The starting design was a nanobody that sat with all three CDR loops against its target, a KH domain-containing protein from the DPANN group.

Target sequence: MKYDINLIQQINIFEKVTRTNVKECFFFKEKLTFMVEQGMLEKSLGNNKSHLHKLEKMLQNSFKIIEFSDDLQQFIKNLIAPLRVVSIVEEDGIITIKGPDVKTKGLMIGSKAKNLRETEEIVQKYFSNLKEIKIV

Starting nanobody: EVQLVESGGGLVQPGGSLRLSCAASGFPIFLFSMSWVRQAPGKGLEWIGRIGIAGIAYYNPSLQSLVTISRDNSKNTLYLQMNSLRAEDTATYYCARRAFFLPGGYDYWGQGTTVTVSS

Folding the sequences together gives this model.
């Protein structure tokens, strides 16, 4: 059994600063990602993002805070934020995201679809019926 | 060897209170996020709540007024306090250790302790 002491310390810092519980902690698009429970994002950021600013000074990694959602479409929106979407539609386990322009769609997909595949992998861990995410 | 052993279950009257214990061995409990989960007869698993590495708890919103999760690091023990118990709280109660490298995953579970709320 293996402990990642550096990760444990960063989770401890996050929880002490924000006074919120970390649901998950993982790397997503090369950023250390703290996922908090549904309804806890505002508290985690703090008034006028005060907690966010403290965390930026204390943590060793580039990081992101996202909110879990039990609604598939909302979870995807939260995960890819702040990228703007025109629409998200699901049919037979396939999510189709309509992006507003070429630049935004490119950021959703990433080099060799890396960002898109990482997004699919994370979403599938919580929504096992997801087959694919398409960007149009 | 990692082990989690729940205790404190039994028969309790409606409206009563009960505190469950989860004794951990093989690891320091304060380095991990820990959850309580229950399973009513014939039902699926229902998550009760979680206490994080820094000791901040988060609860299932439908249960948060009835339960409190705490720990005693010196005894390496996790606790679940339950109040105002009802027949629907009859279940086997498990503690589980979070595996942060597996999103949504738990790598160790106890065998459970059974709580019966008589109507």
């Amino acid at each position: 059994m293996k402990y990642d002491i550096n990760l444990i310390q960063q989770i401890n810092i996050f929880e002490k600063v924000t006074r919120t519980n970390v649901k998950e902690c993982f790397f997503f698009k090369e950023k250390l990602t703290f996922m908090v429970e549904q309804g806890m994002l505002e508290k985690s950021l703090g008034n006028n993002k005060s907690h966010l600013h403290k965390l930026e000074k204390m943590l060793q990694n580039s990081f992101k805070i996202i909110e879990f959602s039990d609604d598939l479409q909302q979870f995807i929106k939260n995960l890819i934020a702040p990228l703007r979407v025109v629409s998200i539609v699901e049919e037979d386990g396939i999510i189709t995201i309509k992006g507003p322009d070429v630049k935004t769609k490119g950021l959703m997909i990433g080099s060799k679809a890396k960002n898109l595949r990482e997004t699919e992998e994370i979403v599938q861990k919580y929504f096992s019926n997801l087959k694919e995410i398409k960007i149009v | 060897e990692v082990q989690l052993v729940e205790s404190g279950g039994g028969l309790v009257q409606p409206g009563g209170s009960l505190r469950l214990s989860c004794a951990a061995s093989g690891f320091p409990i304060f380095l991990f996020s820990m959850s309580w989960v229950r399973q009513a007869p014939g039902k699926g698993l229902e998550w009760i709540g979680r206490i994080g590495i820094a000791g901040i708890a988060y609860y299932n919103p439908s249960l948060q007024s009835l339960v409190t999760i705490s720990r005693d690091n010196s005894k390496n023990t996790l606790y679940l306090q339950m109040n105002s118990l009802r027949a629907e709280d009859t279940a086997t109660y498990y503690c589980a250790r979070r595996a942060f490298f597996l999103p949504g995953g738990y790598d160790y579970w106890g065998q459970g302790t059974t709580v019966t709320v008589s109507s």

In CDR1, Leu31 and Phe32 rested on the target's Tyr3. CDR2 followed the target helix from Ile8 to Lys16 and the loop around Asn21, with its Arg50 paired to the target's Glu37. CDR3 reached the target strand carrying Glu24. Every structure and binding effect here is a presumably reasonable guess from structure prediction, and none was measured. Residues are numbered sequentially along each chain, and each design was made from and compared with the incumbent, the best nanobody so far.

P103G replaced a CDR3 proline that lay against the target's Lys125. Predicted affinity increased, and this design became the incumbent. The Gly103 backbone hydrogen-bonded to the target's Glu24, while neighboring Leu102 settled onto target residues Glu24, Phe26 and Ile122. A freer backbone probably let the loop fit better.

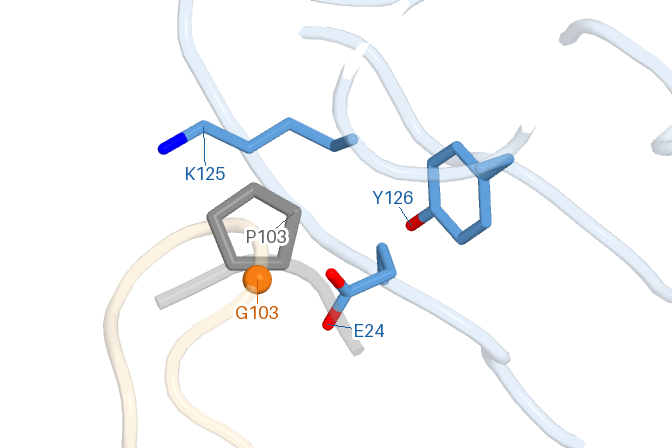
P103G beside target Glu24, Lys125 and Tyr126, with the old side chain gray, the new residue orange and the target blue. Here and below, any dashes link polar atoms that lie close in one sampled model; some don't hold up in repeat predictions, and the text doesn't count them.

F32N+R50Q changed the ring on target Tyr3 and the arginine that bonded to target Asn21 and Glu37. The pair was predicted to destabilize the complex severely. No reliable pose emerged, so the lost aromatic packing, the lost charge or both could have been responsible.

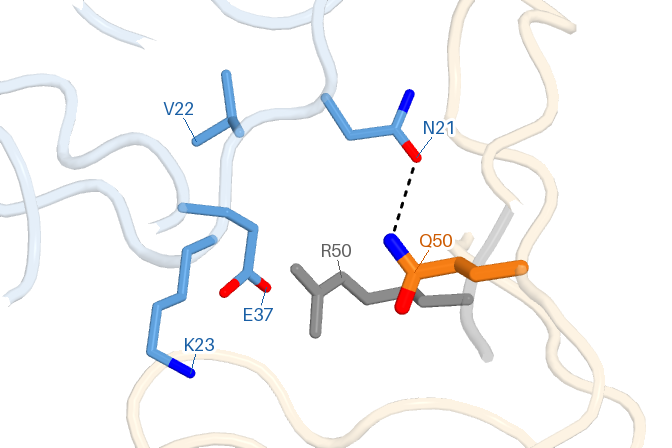
R50Q with target Asn21, Val22, Lys23 and Glu37.

F30N+A57T altered a CDR1 and a CDR2 residue, neither in regular contact with the target. This design was predicted to bind more tightly, and both edits were carried forward. Asn30 stayed clear and Thr57 only grazed the target's Asn21, so the contacts do not explain the gain.

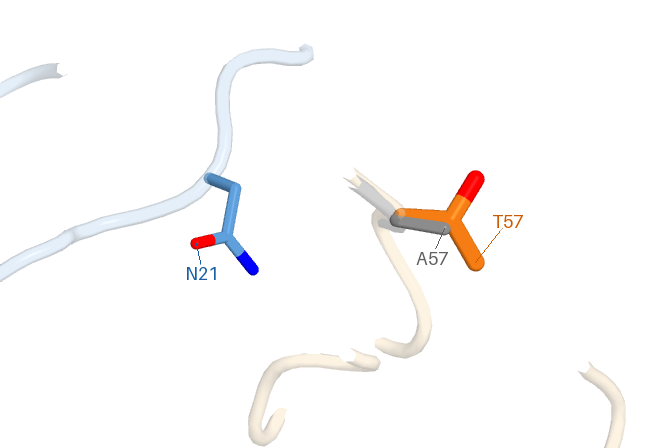
A57T next to target Asn21.

In CDR3, R98K exchanged an arginine that formed a salt bridge with target Glu24 and a hydrogen bond to the backbone of target Lys23. Predicted affinity was essentially unchanged, and the incumbent stayed. Lysine kept only the salt bridge, suggesting that the hydrogen bond was dispensable.

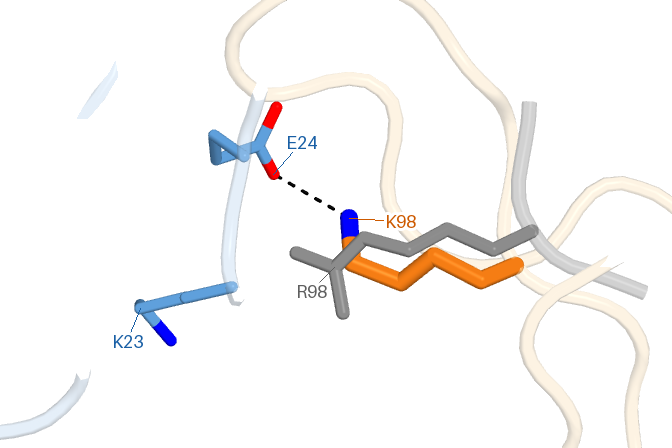
R98K with target Lys23 and Glu24.

I56V+Y58D shortened two CDR2 residues: Ile56 covered the target's Glu15 and Arg19 through Asn21, and Tyr58 its Asn21 and Glu37. Predicted affinity was lower. Val56 lost the target's Glu15, and Asp58 merely brushed its Asn21. Reduced packing, or a carboxylate near the target's Glu37, may have been the cost.

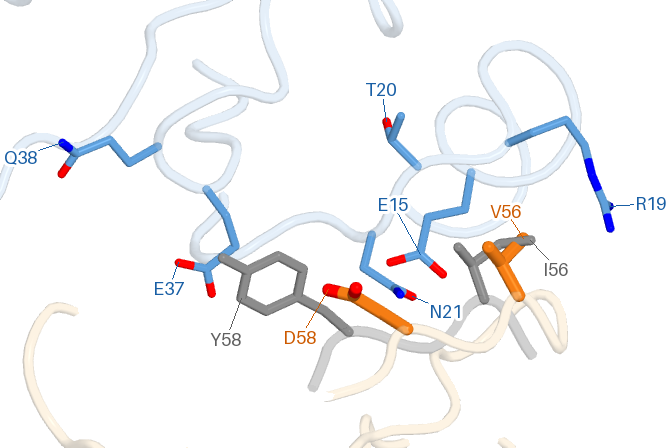
I56V+Y58D among target Glu15, Arg19, Thr20, Asn21 and Glu37.

F32D put an acid in place of the CDR1 ring resting on target Tyr3. This single edit was predicted to diminish binding greatly. The nanobody could no longer be placed with confidence, which suggests that this small aromatic contact was an important anchor.

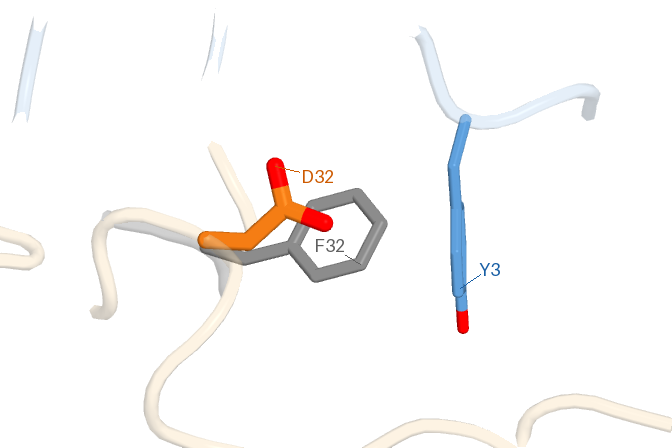
F32D near target Tyr3, with the variant laid onto the incumbent's pose.

L31I+I53V+G103A+G104L spanned all three loops. Leu31 had touched target Tyr3 and Ile8, Ile53 the target helix from Ile8 to Glu15, and Gly103 target Glu24, while Gly104 had no lasting partner. The design was predicted to bind more weakly. Most contacts survived, although Val53 no longer reached the target's Ile8. Losing both glycines may have constrained CDR3, but no edit was isolated.

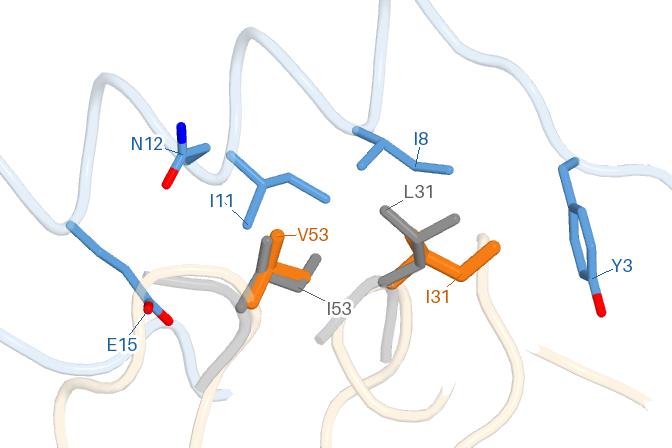
L31I+I53V with target Tyr3, Ile8, Ile11, Asn12 and Glu15.

I53L+L102I swapped isomers at Ile53, on the target helix, and Leu102, which lay against target Glu24, Phe26, Ile122, Lys125 and Tyr126. Predicted affinity decreased. Ile102 kept the same partners, whereas Leu53 lost the target's Asn12. With hydrophobicity nearly constant, altered branching presumably spoiled the fit at one or both sites.

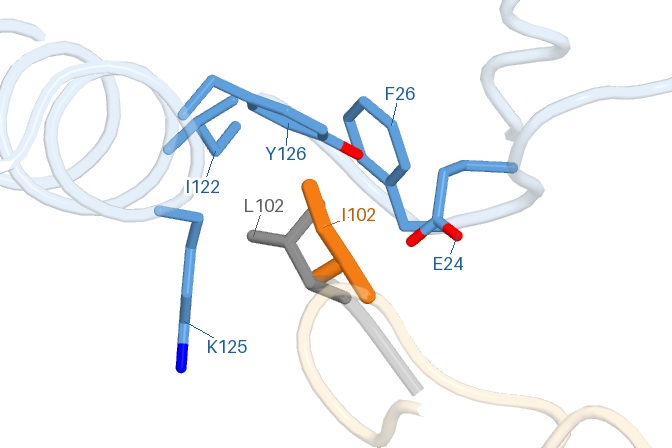
L102I against target Glu24, Phe26, Ile122, Lys125 and Tyr126.

A99N enlarged a CDR3 alanine that made no persistent contact. Predicted binding stayed about level, and the edit was not kept. Asn99 found no partner either. Nearby, Phe100 shifted toward target Glu24 and Cys25 while Leu102 lost some packing, changes that may have offset each other.

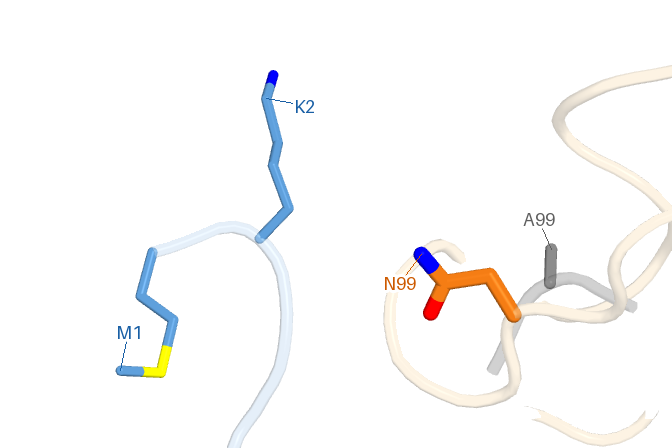
A99N with target Met1 and Lys2.

R50P+D107L replaced the arginine bonded to target Asn21 and Glu37, along with a CDR3 aspartate that skimmed target Met1. Predicted affinity decreased sharply. Pro50 only leaned on the target's Asn21, Leu107 made no regular contact, and Arg98 lost its pairing with the target's Glu24. Giving up these salt bridges probably hurt, and proline may also have strained the backbone.

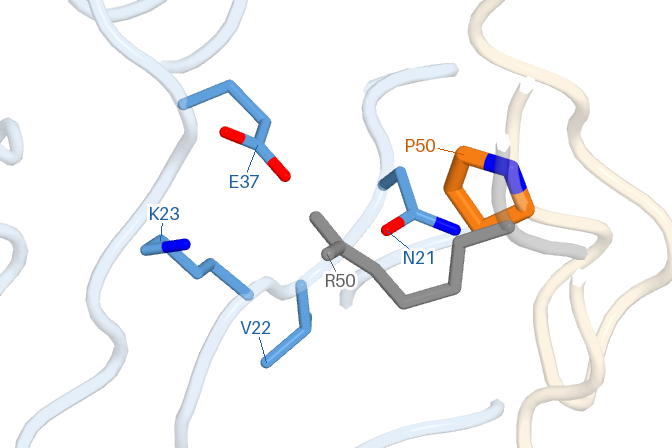
R50P beside target Asn21, Val22, Lys23 and Glu37.

F32Y+A54G+Y58D+L102R changed the residues lying, respectively, on the target's Tyr3, its helix at Asn12, Glu15 and Lys16, its Asn21 and Glu37, and its patch around Phe26. The combination was predicted to bind far more weakly. All four lost their packing, although Gly54 kept a backbone hydrogen bond to target Glu15 and Asp58 bonded to target Asn21. Those polar links apparently could not replace the buried surface.

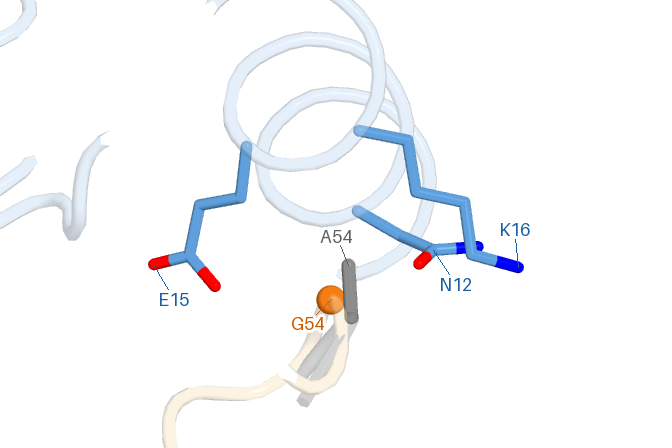
A54G with target Asn12, Glu15 and Lys16.

F27M+P28A+Y58P+G103A altered two CDR1 residues at the fringe of target Tyr3, the tyrosine on target Asn21 and Glu37, and the glycine bonded to target Glu24. Together they were predicted to destabilize the complex markedly. Without a dependable pose the cause is uncertain, though proline at 58 removes both a ring and a backbone hydrogen-bond donor.

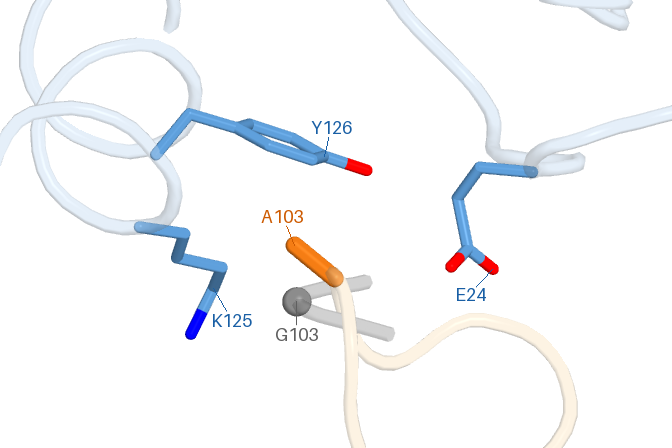
G103A near target Glu24, Lys125 and Tyr126.

G26D+L31E+I53L+A54K changed a noncontacting CDR1 glycine, the leucine on target Tyr3 and Ile8, and two CDR2 residues along the target helix. Predicted affinity was much lower, and the binding pose was unresolved. Plausibly, Glu31 was a poor match for a hydrophobic patch, or Lys54 crowded the target's like-charged Lys16.

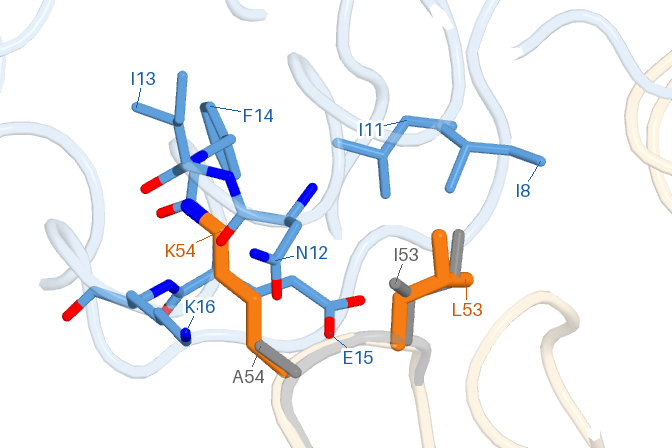
I53L+A54K by target Ile8 and Ile11 through Lys16, with the variant laid onto the incumbent's pose.

I53V+R98K+L102I+G104P changed Ile53 on the target helix, Arg98 at target Lys23 and Glu24, Leu102 on the target's Phe26 patch, and the unengaged Gly104. The set was predicted to boost binding and became the incumbent. Pro104 now lay on target Lys125 and Tyr126, Ile102 moved to target Met1, and Phe100 gained target Val22, Glu24 and Cys25. Gly103 gave up its hydrogen bond, and Val53 lost target Ile8. The first three edits had appeared in designs that brought no gain, so the proline may have driven the repacking of CDR3, though it was not added alone.

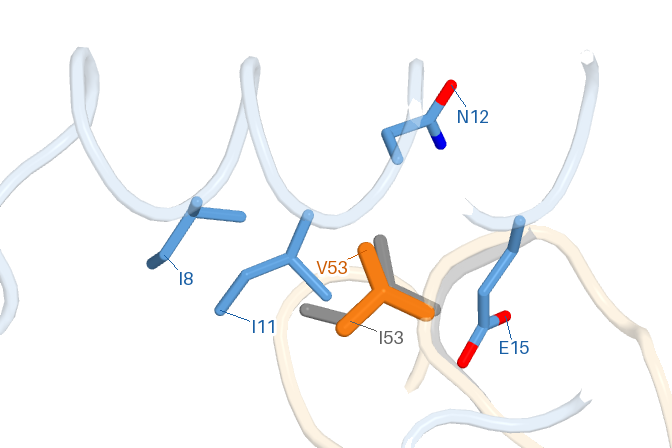
I53V with target Ile8, Ile11, Asn12 and Glu15.

P104N replaced that proline on target Lys125 and Tyr126. The edit was predicted to diminish binding. Asn104 made only glancing contacts, and the binder's Phe101 lost its packing on target Ile11 and its backbone hydrogen bond with target Cys25. Proline therefore seemed both to supply a contact and to hold the loop in shape.

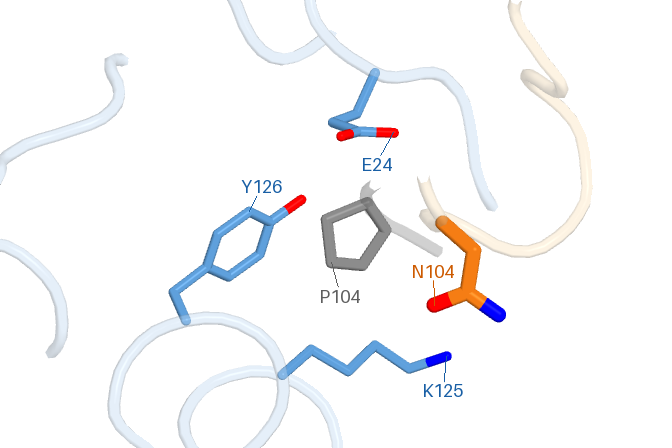
P104N beside target Glu24, Lys125 and Tyr126.

R50K exchanged the arginine that engaged target Asn21, Lys23 and Glu37. Predicted affinity was far lower. Lys50 kept the hydrogen bond and salt bridge but left the target's Lys23, and the binder's Phe100 came off target Val22, Glu24 and Cys25. Charge alone was apparently insufficient, and arginine's broad guanidinium group may have helped seat the nanobody.

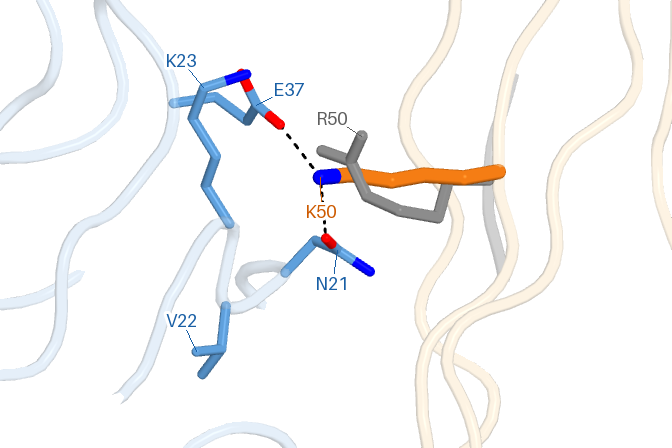
R50K with target Asn21, Val22, Lys23 and Glu37.

L31I+R50K+F100Y+D107K combined the same exchange with edits to Leu31 on target Tyr3 and Ile8, Phe100 between target Ile11 and the Glu24 strand, and Asp107 near target Met1. This design was predicted to bind much more weakly. Ile31 retained only target Ile8, Tyr100 only target Ile11, and the binder's Phe101 lost its backbone hydrogen bond. R50K could have accounted for the drop by itself, leaving the other edits hard to judge.

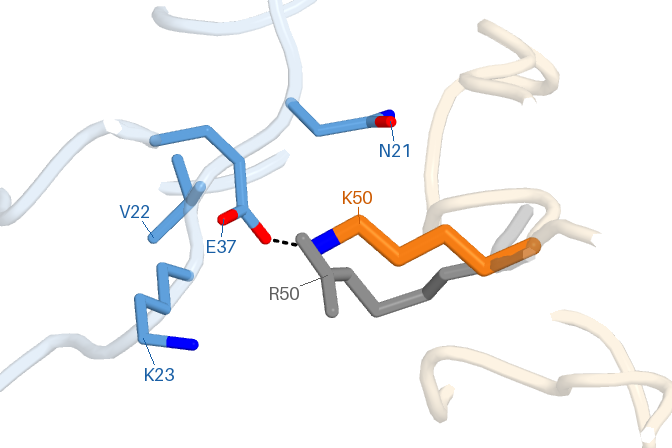
R50K in the combined design, with target Asn21, Val22, Lys23 and Glu37.

The best design overall carried F30N+I53V+A57T+R98K+L102I+P103G+G104P, and its predicted affinity was far higher than that of the start.

Its sequence: EVQLVESGGGLVQPGGSLRLSCAASGFPINLFSMSWVRQAPGKGLEWIGRIGVAGITYYNPSLQSLVTISRDNSKNTLYLQMNSLRAEDTATYYCARKAFFIGPGYDYWGQGTTVTVSS

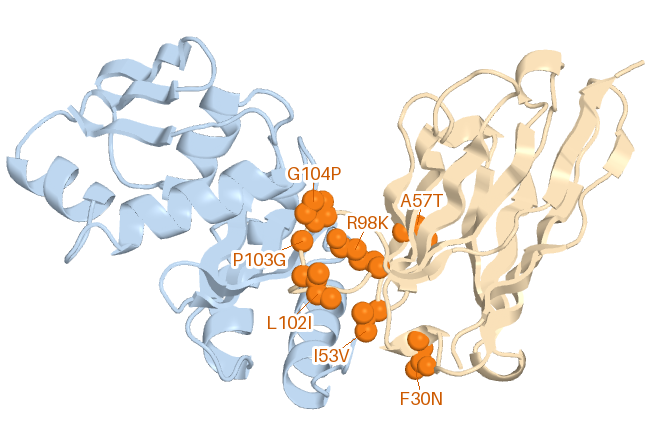
The whole final complex, with the target pale blue, the binder pale orange and side chains that differ from the start as orange spheres.

Against this target, the predictions favor hydrophobic packing supported by salt bridges. In CDR1, that means Leu31 and aromatic Phe32 over the target's Tyr3 patch. In CDR2, they favor arginine specifically at 50, facing target Glu37, with a beta-branched residue at 53 and alanine at 54 against the helix, and Ile56 and Tyr58 around target Asn21. Apart from Arg50, these CDR2 preferences rest on combined edits.

In CDR3, either lysine or arginine at 98 can pair with target Glu24. Phe100 and Phe101 cover the surface around target Ile11 and Cys25, with Phe101 also bonding to the strand's backbone, and the favored loop has glycine at 103 followed by proline at 104. The predictions argue against replacing Arg50, even with lysine, and against putting charged or small polar side chains where the binder packs, most clearly at 32 and 104 and probably at 31, 54 and 58.